# A nanobody against ribosomal protein bL9

The target is bacterial large ribosomal subunit protein bL9.

Target sequence: MRKEKGMKIILKEDVKGLGKAGAIVNVAEGYGRNFLLPQKKAVDATPDNLKKAEKEKKKEEEKQKHLIVDAQELAKKVNEYSITISRQVGEGEKMFGAVTSSDIAEALKKEGINIDKRQVYIEKPIKDLGLFQVPIKIHQDITSLLKVWIVKA

Starting nanobody, numbered sequentially along the chain: QVQLQESGGGLVQAGDSLRLSCTTSGSTFSDYDFGWFRQAPGEEREFGASISRGGVTNYADSVKGRFTISRDNAKNTVYLQMNSLKAEDTAVYYCAAWLAGSRGGGRIKVYWGQGTQVTVSS

Co-folded model of the target and the binder:
Amino acid sequence: MRKEKGMKIILKEDVKGLGKAGAIVNVAEGYGRNFLLPQKKAVDATPDNLKKAEKEKKKEEEKQKHLIVDAQELAKKVNEYSITISRQVGEGEKMFGAVTSSDIAEALKKEGINIDKRQVYIEKPIKDLGLFQVPIKIHQDITSLLKVWIVKA
Amino acid sequence: QVQLQESGGGLVQAGDSLRLSCTTSGSTFSDYDFGWFRQAPGEEREFGASISRGGVTNYADSVKGRFTISRDNAKNTVYLQMNSLKAEDTAVYYCAAWLAGSRGGGRIKVYWGQGTQVTVSS
């Protein structure tokens, strides 16, 4: 039985089937030397490179912690917030237009809250007047419930 | 089921102040957010102000700086302090309540009082 010689590398970017950036993996030597290293998708797992990788990992972890804290603060603000959207209605308080995630995102922007419409989760455009709770995805695993009053203009 | 009773309405002159009260019963007051709405003759019901369980307030542009919503959990009462009243503030004022806290998206059940009349003569 013949075993191909491997080498230990540190990924500099996500590589499908291998791992995420920063991961230490063993690969076939030809794959590492002729593909990953020359294309700068990885570096050799030398003592100096391992030290650099740990430093970069630590820096990235601190960045992610700050992003989560900022998201939690925004989530608290949005969770207590309410907006009012006016719509023209016909008989029986039936709206002539629906309220979409774009409408909600635009209303939030006017209040100084920058939220992309893809972060606004409604199953279907809202066609009725009233009070609605609308999920807003602030960050991965962080969702707020925005109160939206839809009132007659 | 929360029940709401407004009081404090009446006839006042432009420039006067008036304080409305909304007393709750039939449920735990601290579980609710509250709001004040108004309806002028021939008009539809209009948002005025709201206050969350945590005390966060929101106001319609037409009343900002003149009206103040507050809540007193010890007295199970929500107030609307109305200053610098104008003839255009003439309306029936309704207290509204809805459950606070996180639930999924969708329509929220709003409980309404019967209203109290405020008339501002010029």

All structures and outcomes here are model predictions, not experimental results.

## CDR3 along the target's L129–Q133 stretch

Introducing G106N+R107Q into the binder sharply lowers its predicted affinity. In the starting design, our current lead, CDR3 residue G106 makes a backbone hydrogen bond with target Q133, while R107 bonds to the backbone of target L129 and rests against F132. The mutant cannot be placed reliably, so we cannot tell which mutation does the damage.

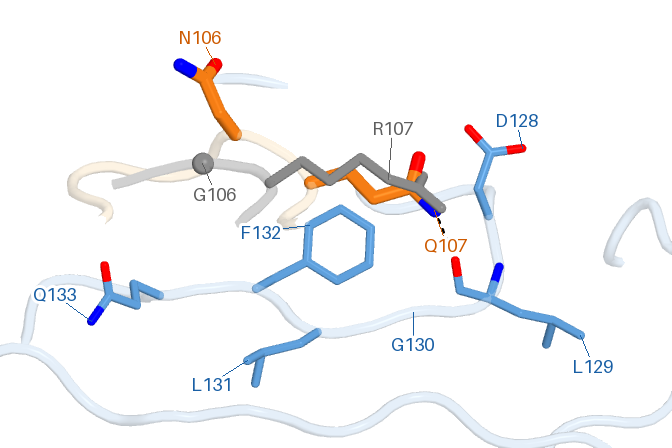
G106N+R107Q beside target D128–Q133, with old side chains gray, new ones orange and target residues blue. Dashes in these pictures mark polar contacts in a single prediction; only those that persist from model to model count as bonds in the text.

The G101L+G106R+V110D mutant is predicted to perform far worse than the current lead. Within CDR3, it enlarges two glycines and puts a charge where V110 lies against target L131 and W149. Lost flexibility or a poorly hydrated carboxylate could be responsible, but no dependable complex emerges to show it.

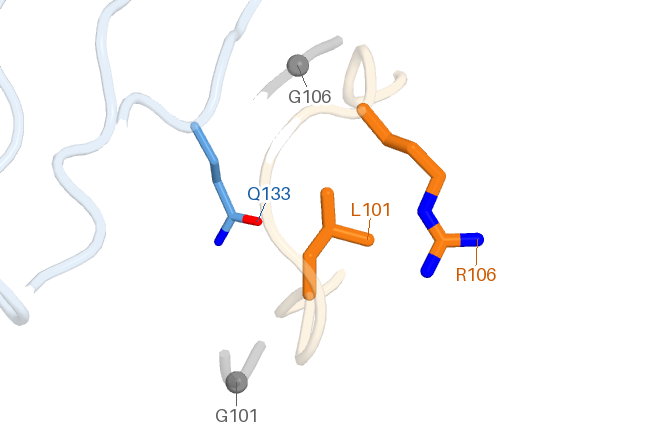
G101L and G106R, with target Q133.

With S52T+R107Q, the binder may well bind less avidly, according to the model. In CDR2, S52 hydrogen-bonds to target E80, whereas threonine only grazes it. Q107 keeps both of arginine's contacts, with target L129 and F132, so the visible loss is in CDR2.

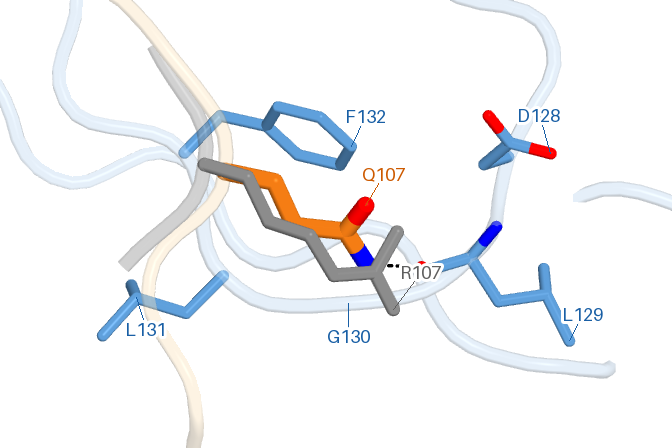
R107Q beside target D128–F132.

For W98H+R107Q, the computed call is worse. Histidine still covers target L131 and W149 from the base of CDR3, and hydrogen-bonds to K147, against which the tryptophan packed. However, Q107 now keeps only its contact with target F132, and binder V56 leaves target E80. Either loss might contribute.

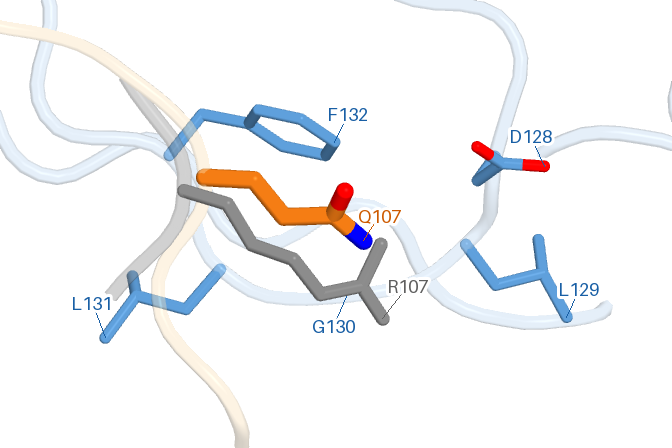
R107Q and the target stretch from D128 to F132.

## CDR2 and the flanks of CDR3

Introducing N58S+G105L lowers the predicted affinity. CDR2 residue N58 only skims target E80, Y81 and S82, and serine skims just S82. In CDR3, L105 gains packing against target P135, which glycine hardly reached. The contacts do not readily explain the decline.

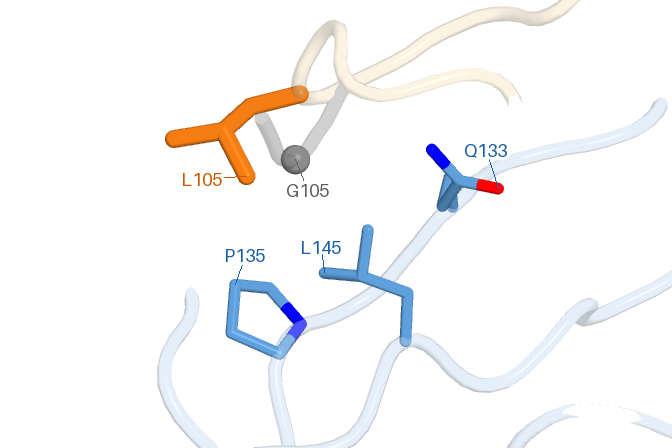
G105L with target Q133, P135 and L145.

The I108V+V110D mutant performs worse than the current lead in the prediction. Valine preserves I108's backbone bond to target L131 and its packing on L131 and Q133, and framework F47 gains contact with target S82. D110, though, keeps target W149 but loses L131. I suspect a carboxylate suits this hydrophobic patch poorly, although the pair is not separated.

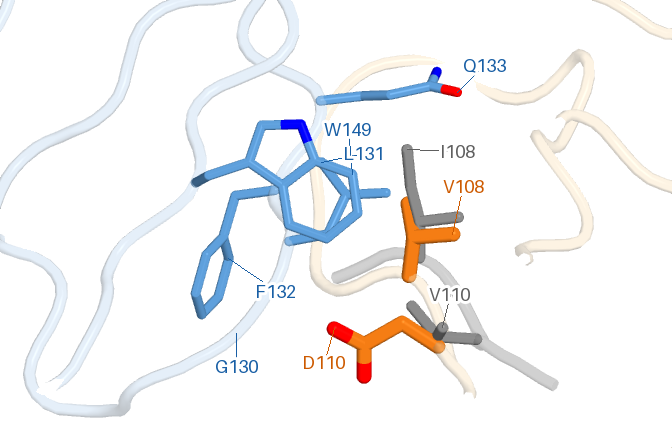
I108V+V110D against target G130–Q133 and W149.

With N58F+R107S, the modelled binder may well bind much less avidly. A large ring replaces a marginal CDR2 contact, and serine is probably too short to reproduce arginine's reach to target L129 and F132. Without a credible binding geometry, that remains conjecture.

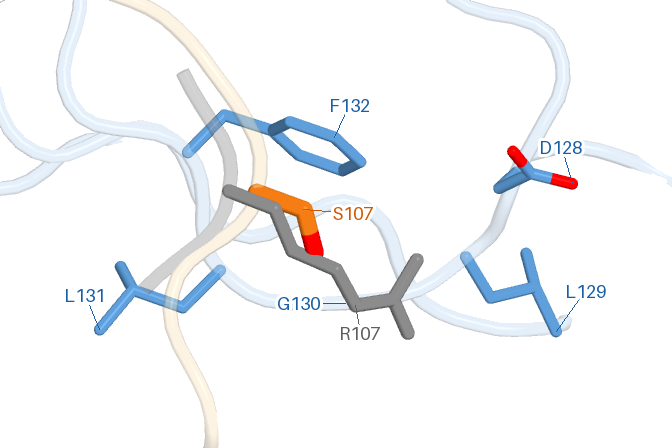
R107S beside target D128–F132.

The predicted call on G106E+I108V is worse. E106 only brushes target L131–Q133, and the backbone bond to Q133 passes from binder position 106 to G105. V108 holds on to target L131 but loses Q133, while binder F47 again meets target S82. The loop seems able to shift its pairing, here with no net benefit.

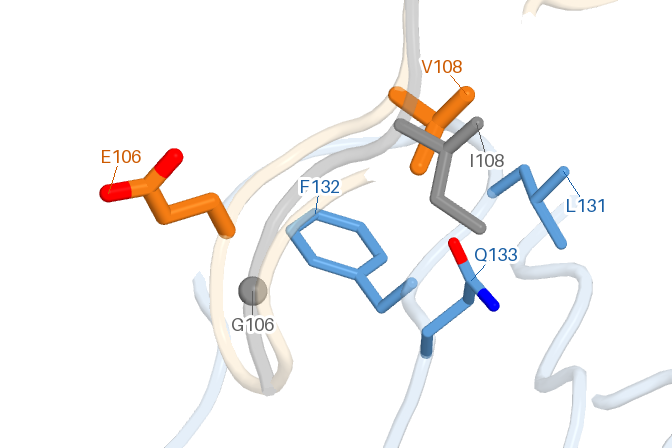
G106E+I108V along target L131, F132 and Q133.

Introducing S102L+R107T+I108Y greatly lowers the predicted affinity, leaving no trustworthy pose. Binder S102 was only lightly touching target L145, but R107 and I108 both bond to the target's backbone. Shortening one and enlarging the other could disturb that fit.

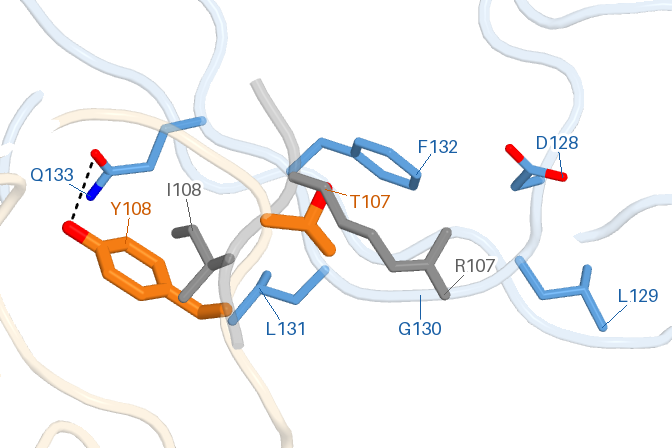
R107T and I108Y beside target D128–Q133.

## The tip and base of CDR3

The A100G+G104P mutant is predicted to perform better than the current lead. Binder position 100 makes no lasting contact with either residue, but P104 settles against target L145, which glycine scarcely touched. The backbone bond to target Q133 moves from G106 to G105, R107 adds packing on target D128, and F47 meets target S82. Meanwhile, binder V56 loses target E80, and I108 loses Q133.

Proline offers a nonpolar ring and restricts the backbone, so it plausibly steadies the loop against the target, though A100G may help by freeing a neighbouring segment. Both mutations carry forward in the new lead.

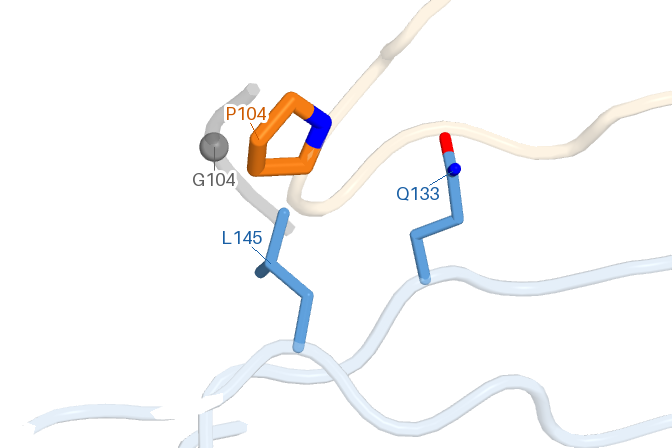
G104P with target Q133 and L145.

With S52T+W98H, the binder may well bind more avidly, the model suggests, and this becomes the current lead. Histidine covers target L131 and W149 just as tryptophan did, and binder position 52 has no stable contact before or after, so the contacts leave the gain unexplained. Both mutations previously fared worse alongside R107Q. One difference is that S52 now has no bond to target E80 to lose.

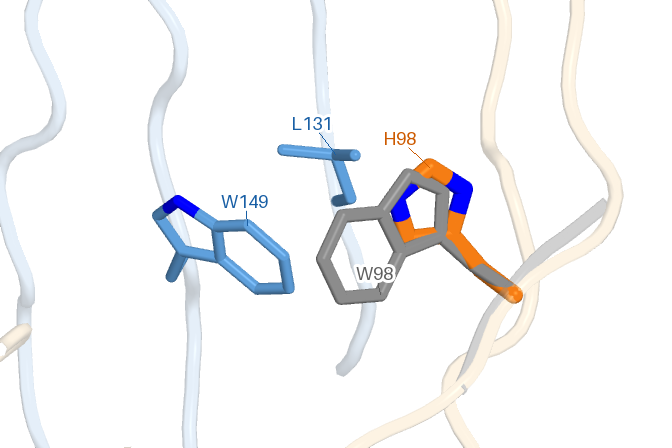
W98H against target L131 and W149.

For G101L+S102H+G106W, the computed call is far worse. L101 makes no steady contact, H102 packs against target Q133, and W106 merely brushes L131–Q133, as glycine did. Binder V110 loses target G130, yet D33 and H98 gain a salt bridge and a hydrogen bond to target K147, and A96 reaches W149. These gains do not account for the result; perhaps three bulky residues strain the loop.

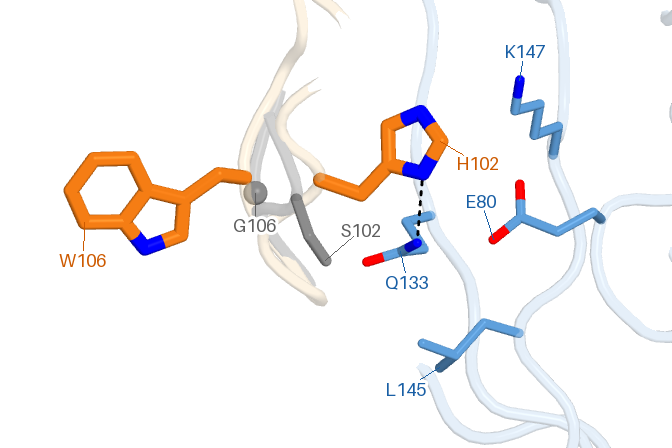
S102H and G106W, with target E80, Q133, L145 and K147.

## Around target D128 and F132

Introducing N58Y+H98Q+R107K steeply lowers the predicted affinity, and the complex is no longer modelled with confidence. The mutant adds bulk in CDR2 near target E80 and removes the ring that lay on target L131 and W149. Lysine keeps the charge at binder position 107 but lacks arginine's flat hydrogen-bonding end. Any of the three could matter.

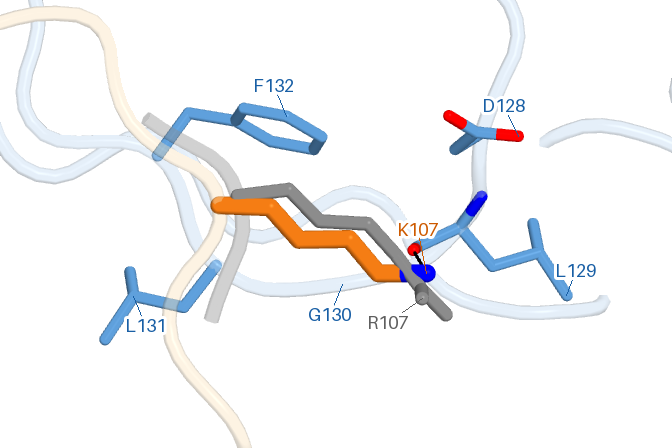
R107K beside target D128–F132.

The D33A+G106N+R107Q mutant outperforms the current lead in the prediction, and all three mutations are kept. Q107 reproduces arginine's packing on target D128 and F132 and its bond to the L129 backbone, so a positive charge appears unnecessary. N106 is peripheral, and CDR1 position 33 has no steady contact as either residue. Binder P104 extends its packing to target P135, while R103 loses a hydrogen bond to target Q133.

G106N+R107Q was very costly in the starting design. It may be tolerated here because G105 had already taken over the backbone bond to target Q133, or because D33A helps indirectly.

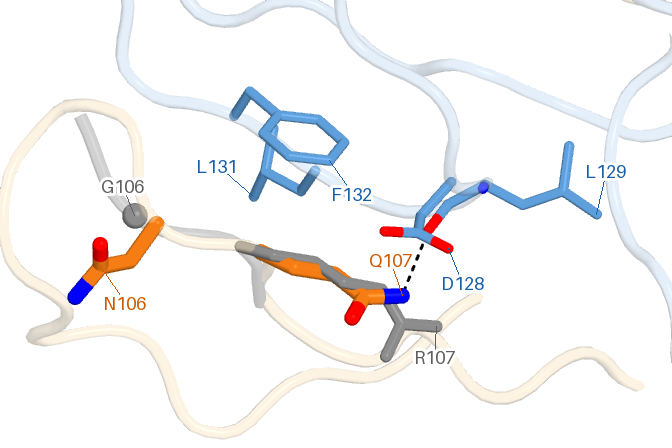
G106N and R107Q with target D128, L129, L131 and F132.

With H98W+P104G+Q107R, which restores three starting residues, the binder is predicted to bind far less avidly than the current lead. W98 and R107 make the same contacts as the residues they replace, and binder N58 gains a bond to the backbone of target E80. G104, however, loses both target P135 and L145. That makes the proline my main suspect, though it is not isolated.

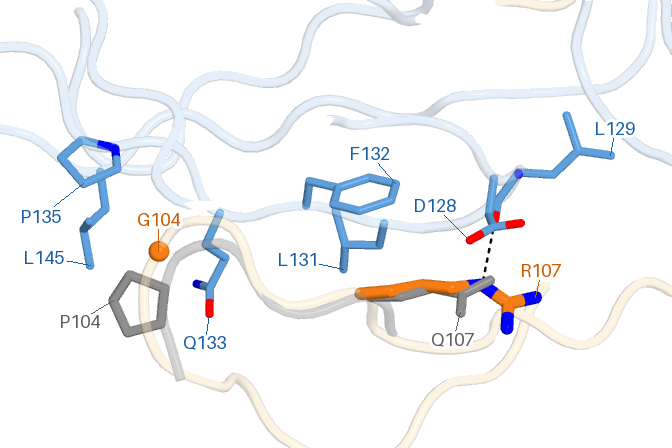
P104G and Q107R, with target D128, L129, F132, P135 and L145 among the residues drawn.

The predicted call on P104T+Q107K is worse. Threonine packs against target Q133 and P135 but gives up L145. Lysine still lies on target D128 and F132 but drops the hydrogen bond to L129. Each loses a contact, so both may share the cost.

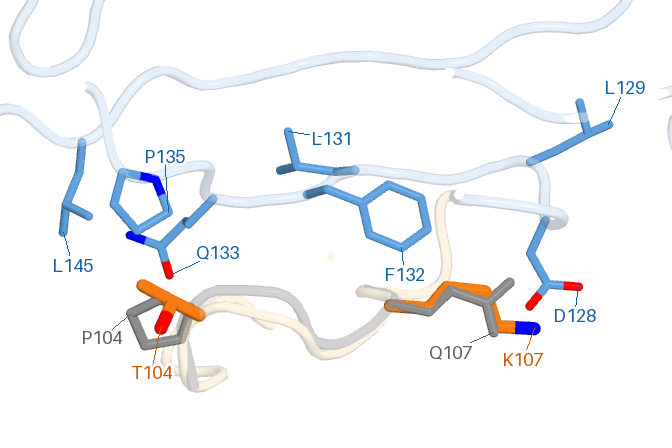
P104T and Q107K, with target residues including L129, F132, Q133, P135 and L145.

## The whole interface

The best design carries D33A+S52T+W98H+A100G+G104P+G106N+R107Q. It is predicted to perform far better than the starting nanobody, with a confidently modelled interface.

Final sequence: QVQLQESGGGLVQAGDSLRLSCTTSGSTFSDYAFGWFRQAPGEEREFGASITRGGVTNYADSVKGRFTISRDNAKNTVYLQMNSLKAEDTAVYYCAAHLGGSRPGNQIKVYWGQGTQVTVSS

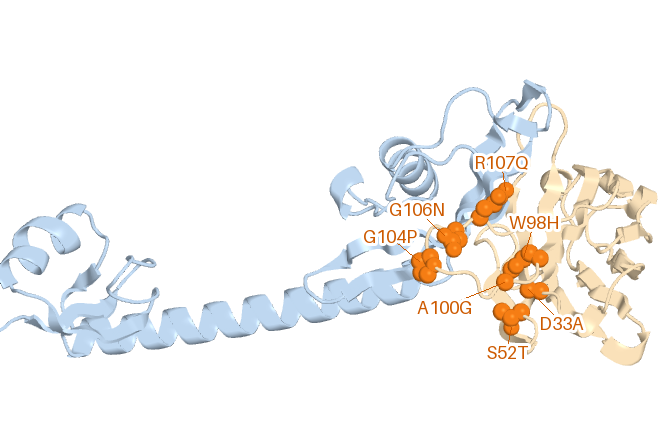
The final complex, with the target pale blue, the binder pale orange and side chains that differ from the start as orange spheres.

The predictions favor a CDR3 that pairs with the target's exposed strand, through backbone bonds from binder G105 to target Q133 and from I108 to L131. Binder S102 adds another hydrogen bond to target Q133. Proline is the preferred residue at 104, covering target P135 and L145. Position 107 appears to want a long polar side chain, glutamine or arginine, that can lie on target D128 and F132 while bonding to the L129 backbone.

The target's hydrophobic L131 and W149 patch is best served by a ring at binder position 98, histidine in the best design, with aliphatic I108 and V110 alongside. The framework completes the surface: F37 on target W149, W112 on V151, F47 at S82 and T84, and E44 on S86.

The modelled results argue against aspartate at binder position 110, short residues or lysine at 107, replacing P104, and adding bulky residues at 58, 101 or 106. Every mutation came in company, so these preferences are inferences, and several mutations that fared badly on the starting design belong to the best one once the loop has shifted.